# A nanobody against a bacterial stress-response barrel protein

The starting design was a nanobody of 115 residues, set against a helix and a neighbouring stretch of strand on a bacterial stress-response A/B barrel domain-containing protein. Nothing here was measured: the structures and the binding effects were all predicted by computation.

The target sequence: MRTLFHPLAATIWKNINRFVTNWKVFMPIRHLVLLRFKDAATAEQRQHLEQEFSALQSKISAVQSLEWGTNNSPEGLAKGFTHCFNLTFADEAARARYLPHPAHLAFVDILKPALDDVLVLDYAV

The starting binder: QLQLVESGGGLVQAGGSMRLSCAASRNIVDMVAGWHRQAPGKQRELVAKIFTETTKWADSVKGRFTISRDNTKNTVYLQMNSLKVEDTAVYYCAAGIEFALRDYWGQGTQVTVSS

The predicted pose of the binder on its target:
Amino acid sequence: MRTLFHPLAATIWKNINRFVTNWKVFMPIRHLVLLRFKDAATAEQRQHLEQEFSALQSKISAVQSLEWGTNNSPEGLAKGFTHCFNLTFADEAARARYLPHPAHLAFVDILKPALDDVLVLDYAV
Amino acid sequence: QLQLVESGGGLVQAGGSMRLSCAASRNIVDMVAGWHRQAPGKQRELVAKIFTETTKWADSVKGRFTISRDNTKNTVYLQMNSLKVEDTAVYYCAAGIEFALRDYWGQGTQVTVSS
């Protein structure tokens, strides 16, 4: 156990701390989008939107990663939200390129008419 | 708590030009801003919208109308050229966050194109 502390670890900690004090410019951003669909939105329409949302990663280079799933929580607290899309941007600038991107705007145009509600949370990682 | 106020509407002859302005009560740089119109007895339709440098417009106005914004004045403009009688409508300014289901709307300004 005598190798748990190393001078390099202290240097890494100092660099991490210095990076954290400037994080607002270069910190990765997690972007969570929760969807509640209208009752009238068919299963086929929902599947199409899942595919189109997932395709944004290949269409928009600012999207570093994208994963998604449908709710399987047993607690009954989802409030009708069925889908969560989880995107990562390398920093605030990448998010700023994503939001007005033509492919994203086109996707939002087809998504919104199918939604009863949407919840979005962003945070720095 | 965003107010949008349209101005610049009125009467214009077919073939003429007109510029509409939409003044926002606060900065809207982070919003999609645009213009819709409603002719008598018809549903409101998108005319043009802008978010940063990205624009979208109705096919019926493509090449004739130009949308722009001045973020230092919190103002969105619609330049309308080669106006047709069919462009007669109440024009509404709208703005909102891209994913938000609710937009803010102005009161509208009448544009009348005479033959």

With each chain numbered sequentially, rather than by an antibody scheme, here is how the two sat together. In the binder's CDR2, Lys49 and Lys56 formed salt bridges with target Asp109, while Phe51, Thr52 and Thr54 gathered around target Pro100 and the beginning of the helix. In CDR3, binder residues 98 to 101 followed that helix to target Lys112 and reached onto the strands.

## CDR3 along the helix

The first design carried Phe99Leu. The binder's phenylalanine had rested against target Val33, Val108 and Leu111. The variant was predicted to gain a great deal of affinity, and it became the working design. Leucine kept only the contact with Val108, so more contact was not the explanation. Perhaps this hydrophobic patch accommodated a smaller aliphatic side chain more easily than a rigid ring.

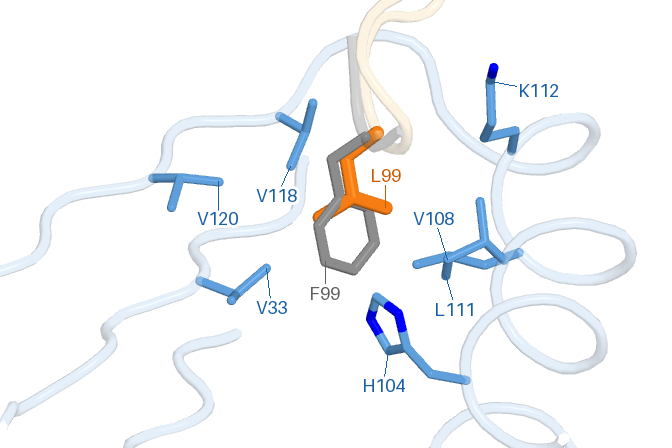
Phe99Leu near target Val33, Val108 and Leu111, with the old side chain gray, the new one orange and target residues blue. Only one of the repeated predictions is pictured each time, with dashes for its possible hydrogen bonds; some don't hold up in repeat predictions, and the text doesn't count them.

Next came Glu98Ala. The glutamate had hydrogen-bonded to target His104 and lain against His104, Leu105 and Val108, while its backbone bonded to target Lys112. Computed binding was about the same, so the edit was not kept. Only the backbone bond remained, suggesting that the side chain's contacts had roughly paid for the cost of partly burying a charge.

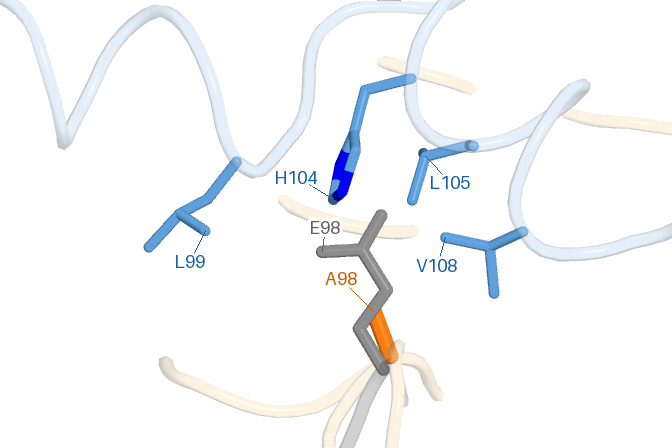
Glu98Ala beside target His104, Leu105 and Val108.

Ala100Ser changed another binder residue whose backbone bonded to target Lys112. Our model suggested little effect on recognition, and the working design stood. Serine made the same bond, as one might expect of a main-chain interaction, although binder Leu101 lost touch with target Val118.

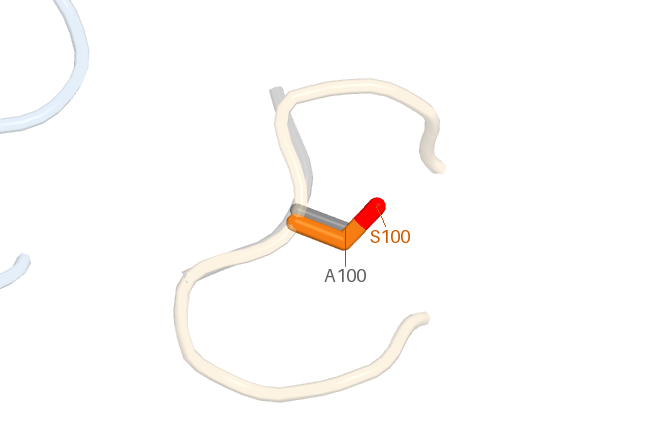
Ala100Ser, with no target residue near enough to draw.

## Around target Asp109

Lys56Tyr replaced one of the binder lysines paired with target Asp109. By prediction, this variant probably bound far less strongly, and it was set aside. Tyrosine only grazed target Ala106 and Asp109, and binder Leu101 came away from target Lys112. A neutral ring apparently could not stand in for the positive charge.

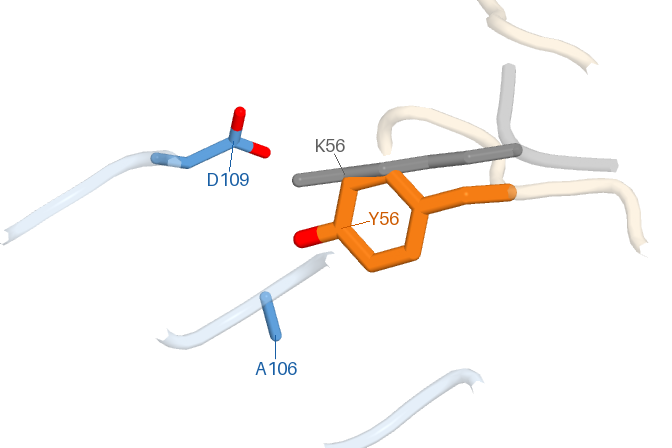
Lys56Tyr beside target Ala106 and Asp109.

What about the other lysine bridging to target Asp109? That edit was Lys49Met. The variant was expected to lose much of its affinity, so lysine stayed. No reliable placement emerged, leaving us no new contacts to inspect. Methionine is long and flexible like lysine but uncharged, which pointed to the missing salt bridge.

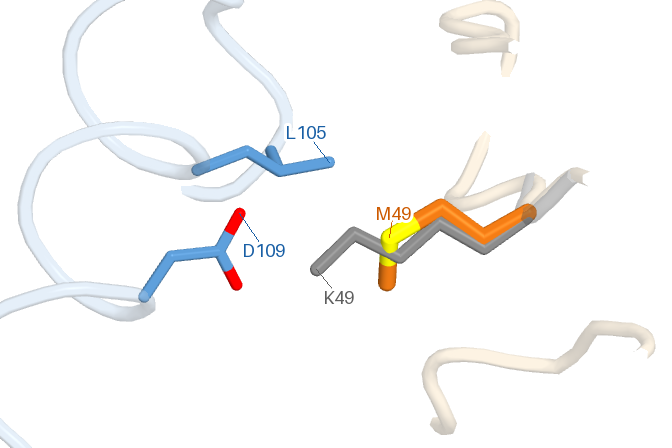
Lys49Met laid onto the earlier design's pose, with target Leu105 and Asp109.

## Both loops across the helix

The next design combined Thr54Asp, Ile97Asn and Glu98Asp. Binder Thr54 had hydrogen-bonded to the backbone of target Pro100 and nestled against Pro100, Pro102 and Leu105. Binder Ile97 had brushed target Lys112, and Glu98 had made the helix contacts we saw earlier. The computation gave far weaker binding, and none of the edits was kept. The binder's position was uncertain, and this design alone could not apportion the blame.

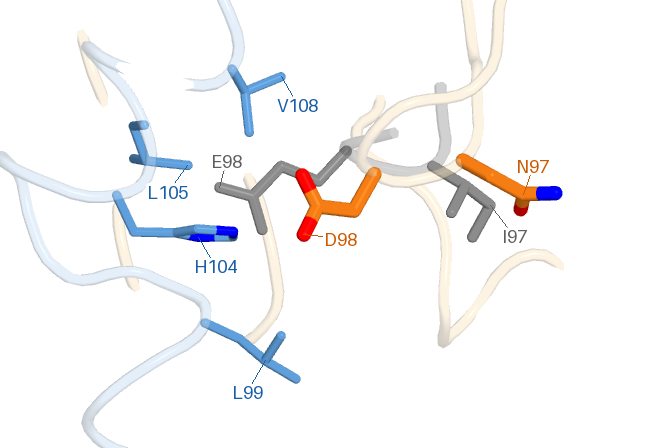
Glu98Asp and Ile97Asn, with target His104, Leu105 and Val108.

Another combination was Lys49His, Thr54Asn and Ile97Asn, which involved the salt bridge to target Asp109, the bond to target Pro100 and the light touch on target Lys112. Our model suggested that it severely hindered recognition, and it too was dropped. Again there was no dependable pose. A mostly neutral histidine might have forfeited the salt bridge, but either asparagine could also have contributed.

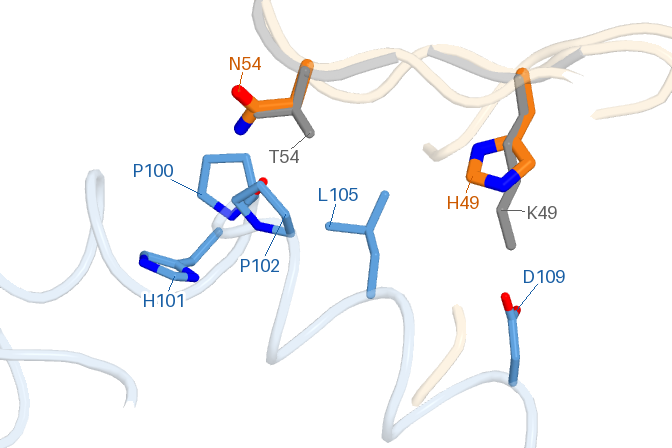
Thr54Asn and Lys49His laid onto the earlier design's pose, with target Pro100, Pro102, Leu105 and Asp109.

## The proline patch and the edge of CDR3

Phe51Leu altered a binder ring that had covered target Leu99, Pro100 and Leu105. The variant probably bound less strongly, according to the prediction, so phenylalanine stayed. Leucine still met Pro100 and Leu105 but no longer reached the target's Leu99. This patch seemed to need the breadth of the ring.

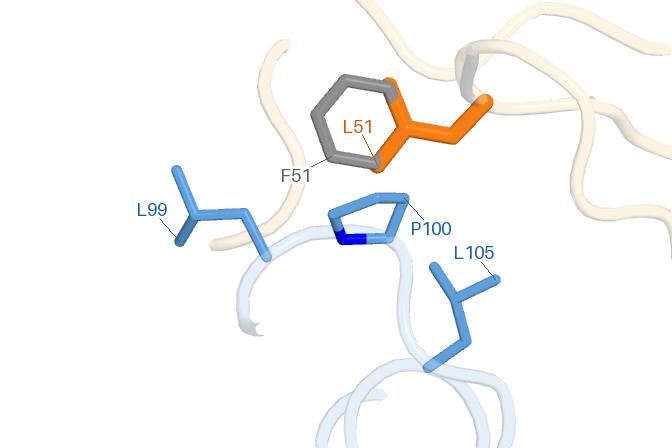
Phe51Leu beside target Leu99, Pro100 and Leu105.

Then Thr54Asp appeared alone, replacing the threonine that bonded to target Pro100 and leaned on Pro102 and Leu105. It was predicted to lose affinity heavily and was not carried forward. The complex could not be modelled with confidence. A charged aspartate cannot donate a hydrogen bond to a backbone carbonyl, and it probably suited these nonpolar neighbours poorly. This edit could have been enough to sink the earlier combination that contained it.

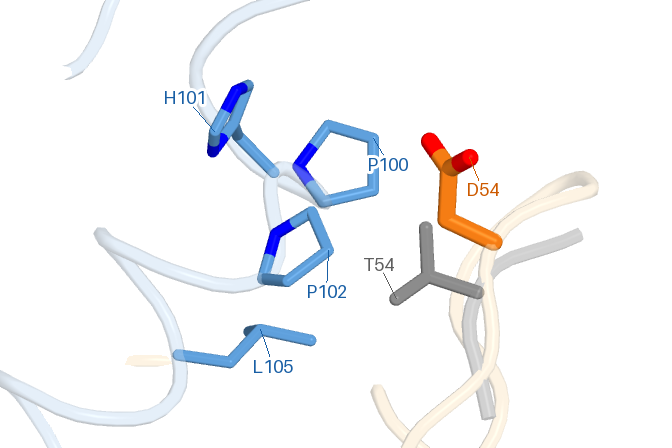
Thr54Asp with target Pro100, His101, Pro102 and Leu105.

Ile97Asp changed a binder residue that had only skimmed target Lys112. Computed binding was far weaker, and isoleucine stayed. There was no trustworthy pose, and so faint a contact did not explain the loss. Possibly CDR3 needed a bulky, largely nonpolar residue here to hold its shape.

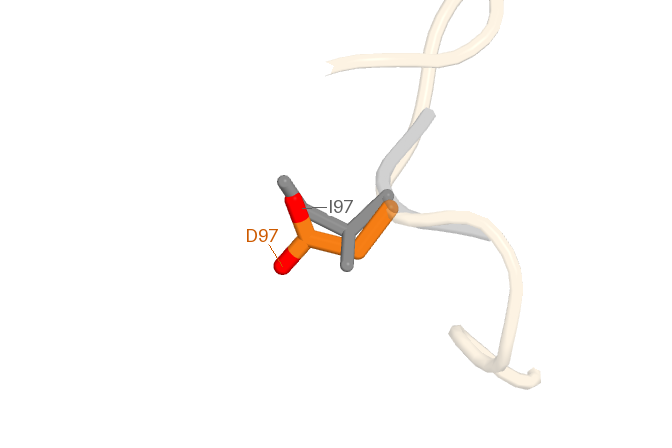
Ile97Asp, with no target residue within drawing distance.

Thr52Gly removed a binder side chain that had pressed against target Pro100. Our model suggested that this enhanced recognition, and the edit joined Phe99Leu in the working design. Glycine made only glancing contact with the proline, so the contacts offered no clear reason. Its small size or backbone freedom may have let CDR2 settle more comfortably.

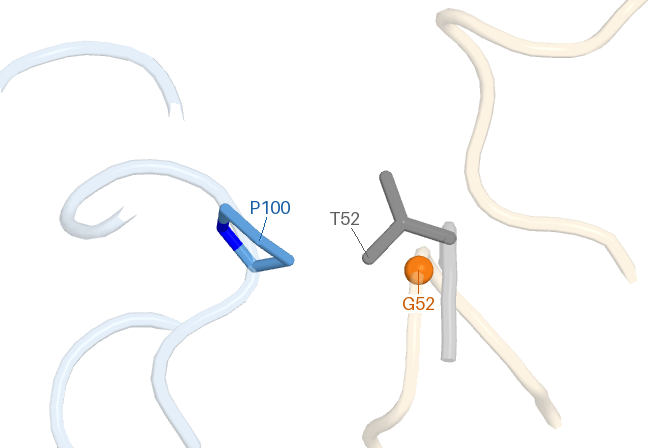
Thr52Gly beside target Pro100.

## CDR3 around target Lys112

Ala100Ser returned on this new background, where alanine still bonded through its backbone to target Lys112. As modelled, the variant probably bound about as strongly, and it was not adopted. Once again the bond survived while binder Leu101 lost target Val118. The hydroxyl seemed to add little.

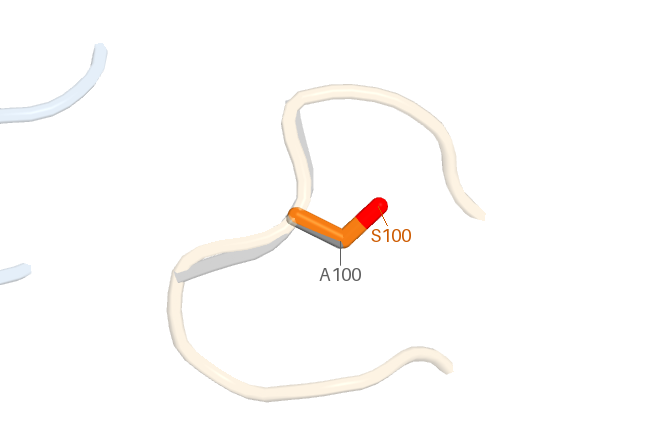
Ala100Ser, with no target residue close enough to appear.

Now consider Ile97Tyr, Glu98Ala and Ala100Ser together. Binder Ile97 had grazed target Lys112, residues 98 and 100 had made backbone bonds to it, and the glutamate had engaged target His104, Leu105 and Val108. The variant was predicted to gain affinity, and all three edits entered the working design.

Tyrosine still only brushed target Lys112, both backbone bonds persisted, and the glutamate's side-chain contacts disappeared. Elsewhere, binder Thr54 gained packing against target Leu105, as did binder Leu99 against target Val33, hinting at a small shift in seating. It is tempting to credit the tyrosine, since the other edits had been neutral individually, but it was never tested alone.

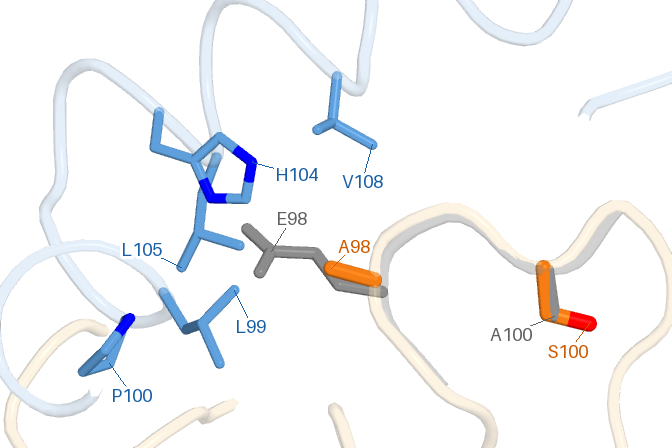
Glu98Ala and Ala100Ser, with target His104, Leu105 and Val108.

Leu101Trp enlarged a binder residue that had lain against target Lys112, Leu115 and Asp117. Computed binding came out far weaker, so leucine stayed. Tryptophan kept those partners and added target Val118, while binder Leu99 traded target Val33 for Val118. The large ring may have pushed the loop out of its preferred seat.

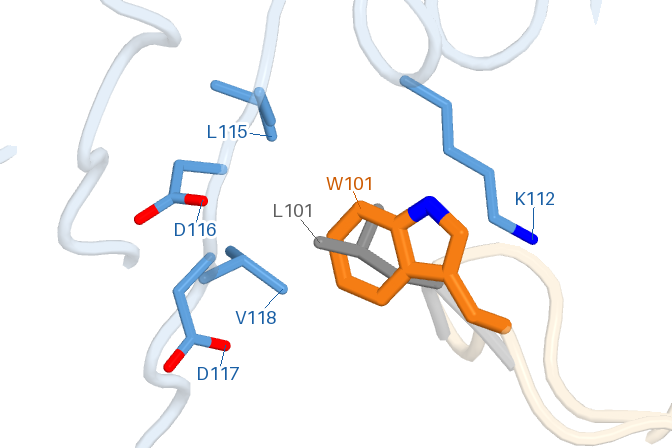
Leu101Trp among target Lys112, Leu115, Asp116, Asp117 and Val118.

## CDR1

Val29Gly changed a binder residue that had no persistent contact with the target. Our model suggested that recognition was essentially unaffected, and the working design kept valine. Glycine made no lasting contact either, which presumably explained the indifference.

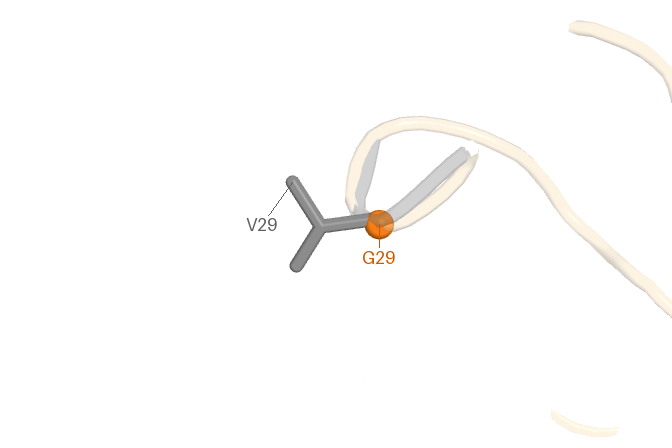
Val29Gly, with no target residue near enough to show.

## The hydrophobic patches

Leu99Phe restored the binder's original ring, where leucine had been touching target Val33 and Val108. The prediction was that this variant probably bound less strongly, and leucine was retained. Phenylalanine kept both contacts and added target Leu111. As in the first design, the residue that touched more fared worse, suggesting that shape mattered more than reach here.

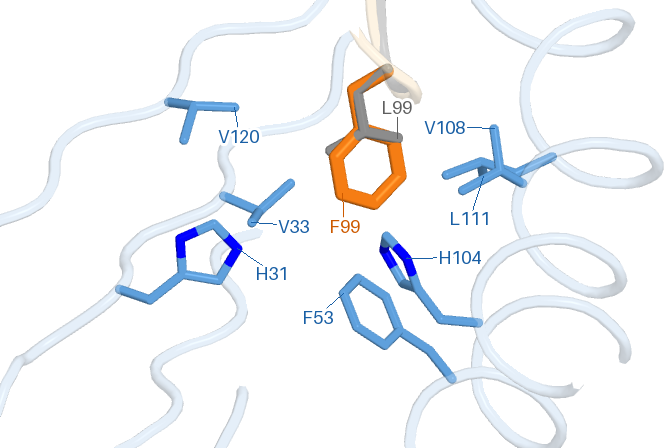
Leu99Phe near target Val33, Val108, Leu111 and Val120.

Phe51Val shortened the binder side chain that spanned target Leu99, Pro100 and Leu105. The variant was expected to lose a great deal of affinity and was not kept. Like leucine at this position, valine held Pro100 and Leu105 but missed the target's Leu99. Its steeper loss might reflect still thinner coverage, although the two edits were made on different backgrounds.

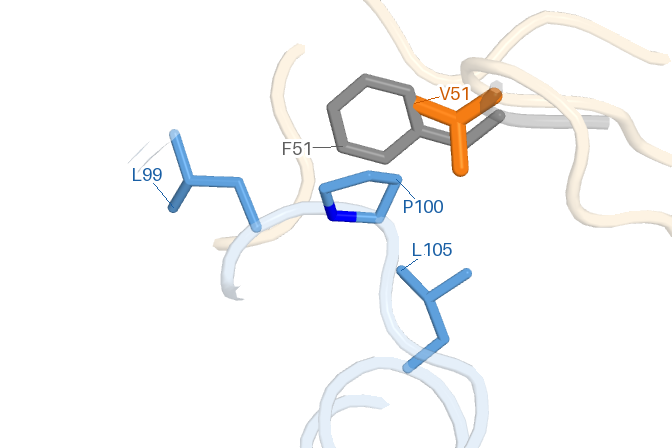
Phe51Val beside target Leu99, Pro100 and Leu105.

## The whole interface

The best design overall carried Thr52Gly, Ile97Tyr, Glu98Ala, Phe99Leu and Ala100Ser. Its predicted binding was far better than that of the start, and its interface was modelled with confidence.

Its sequence: QLQLVESGGGLVQAGGSMRLSCAASRNIVDMVAGWHRQAPGKQRELVAKIFGETTKWADSVKGRFTISRDNTKNTVYLQMNSLKVEDTAVYYCAAGYALSLRDYWGQGTQVTVSS

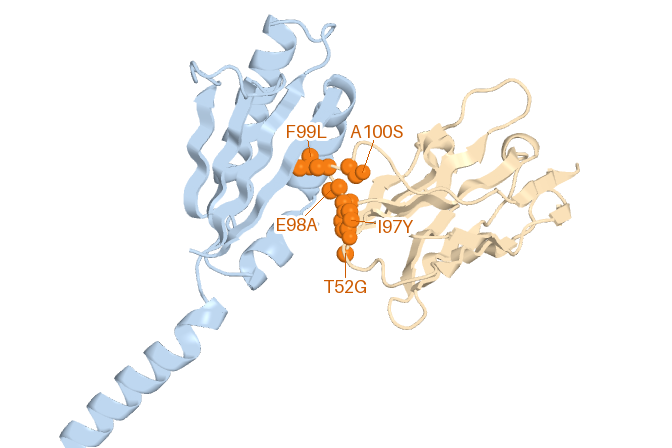
The final complex, with the target pale blue, the binder pale orange and the side chains that differ from the start as orange spheres.

So what did this target want from a binder? In CDR2, the predictions favored lysines at 49 and 56 facing target Asp109, a broad phenylalanine at 51 across target Leu99, Pro100 and Leu105, and a threonine at 54 donating a hydrogen bond to the backbone of target Pro100. Between those last two binder residues, they preferred glycine to threonine at 52.

In CDR3, they favored medium-sized leucines at 99, against target Val33 and Val108, and at 101, against target Lys112, Leu115 and Asp117. Small residues sufficed at binder positions 98 and 100, whose backbones held target Lys112, and these did best in combination with tyrosine at 97.

The things to avoid in the binder, on these predictions, were removing either lysine's charge, shrinking Phe51, placing aspartate at 54 or 97, and putting a large aromatic ring at 99 or 101, even where it touched more of the target.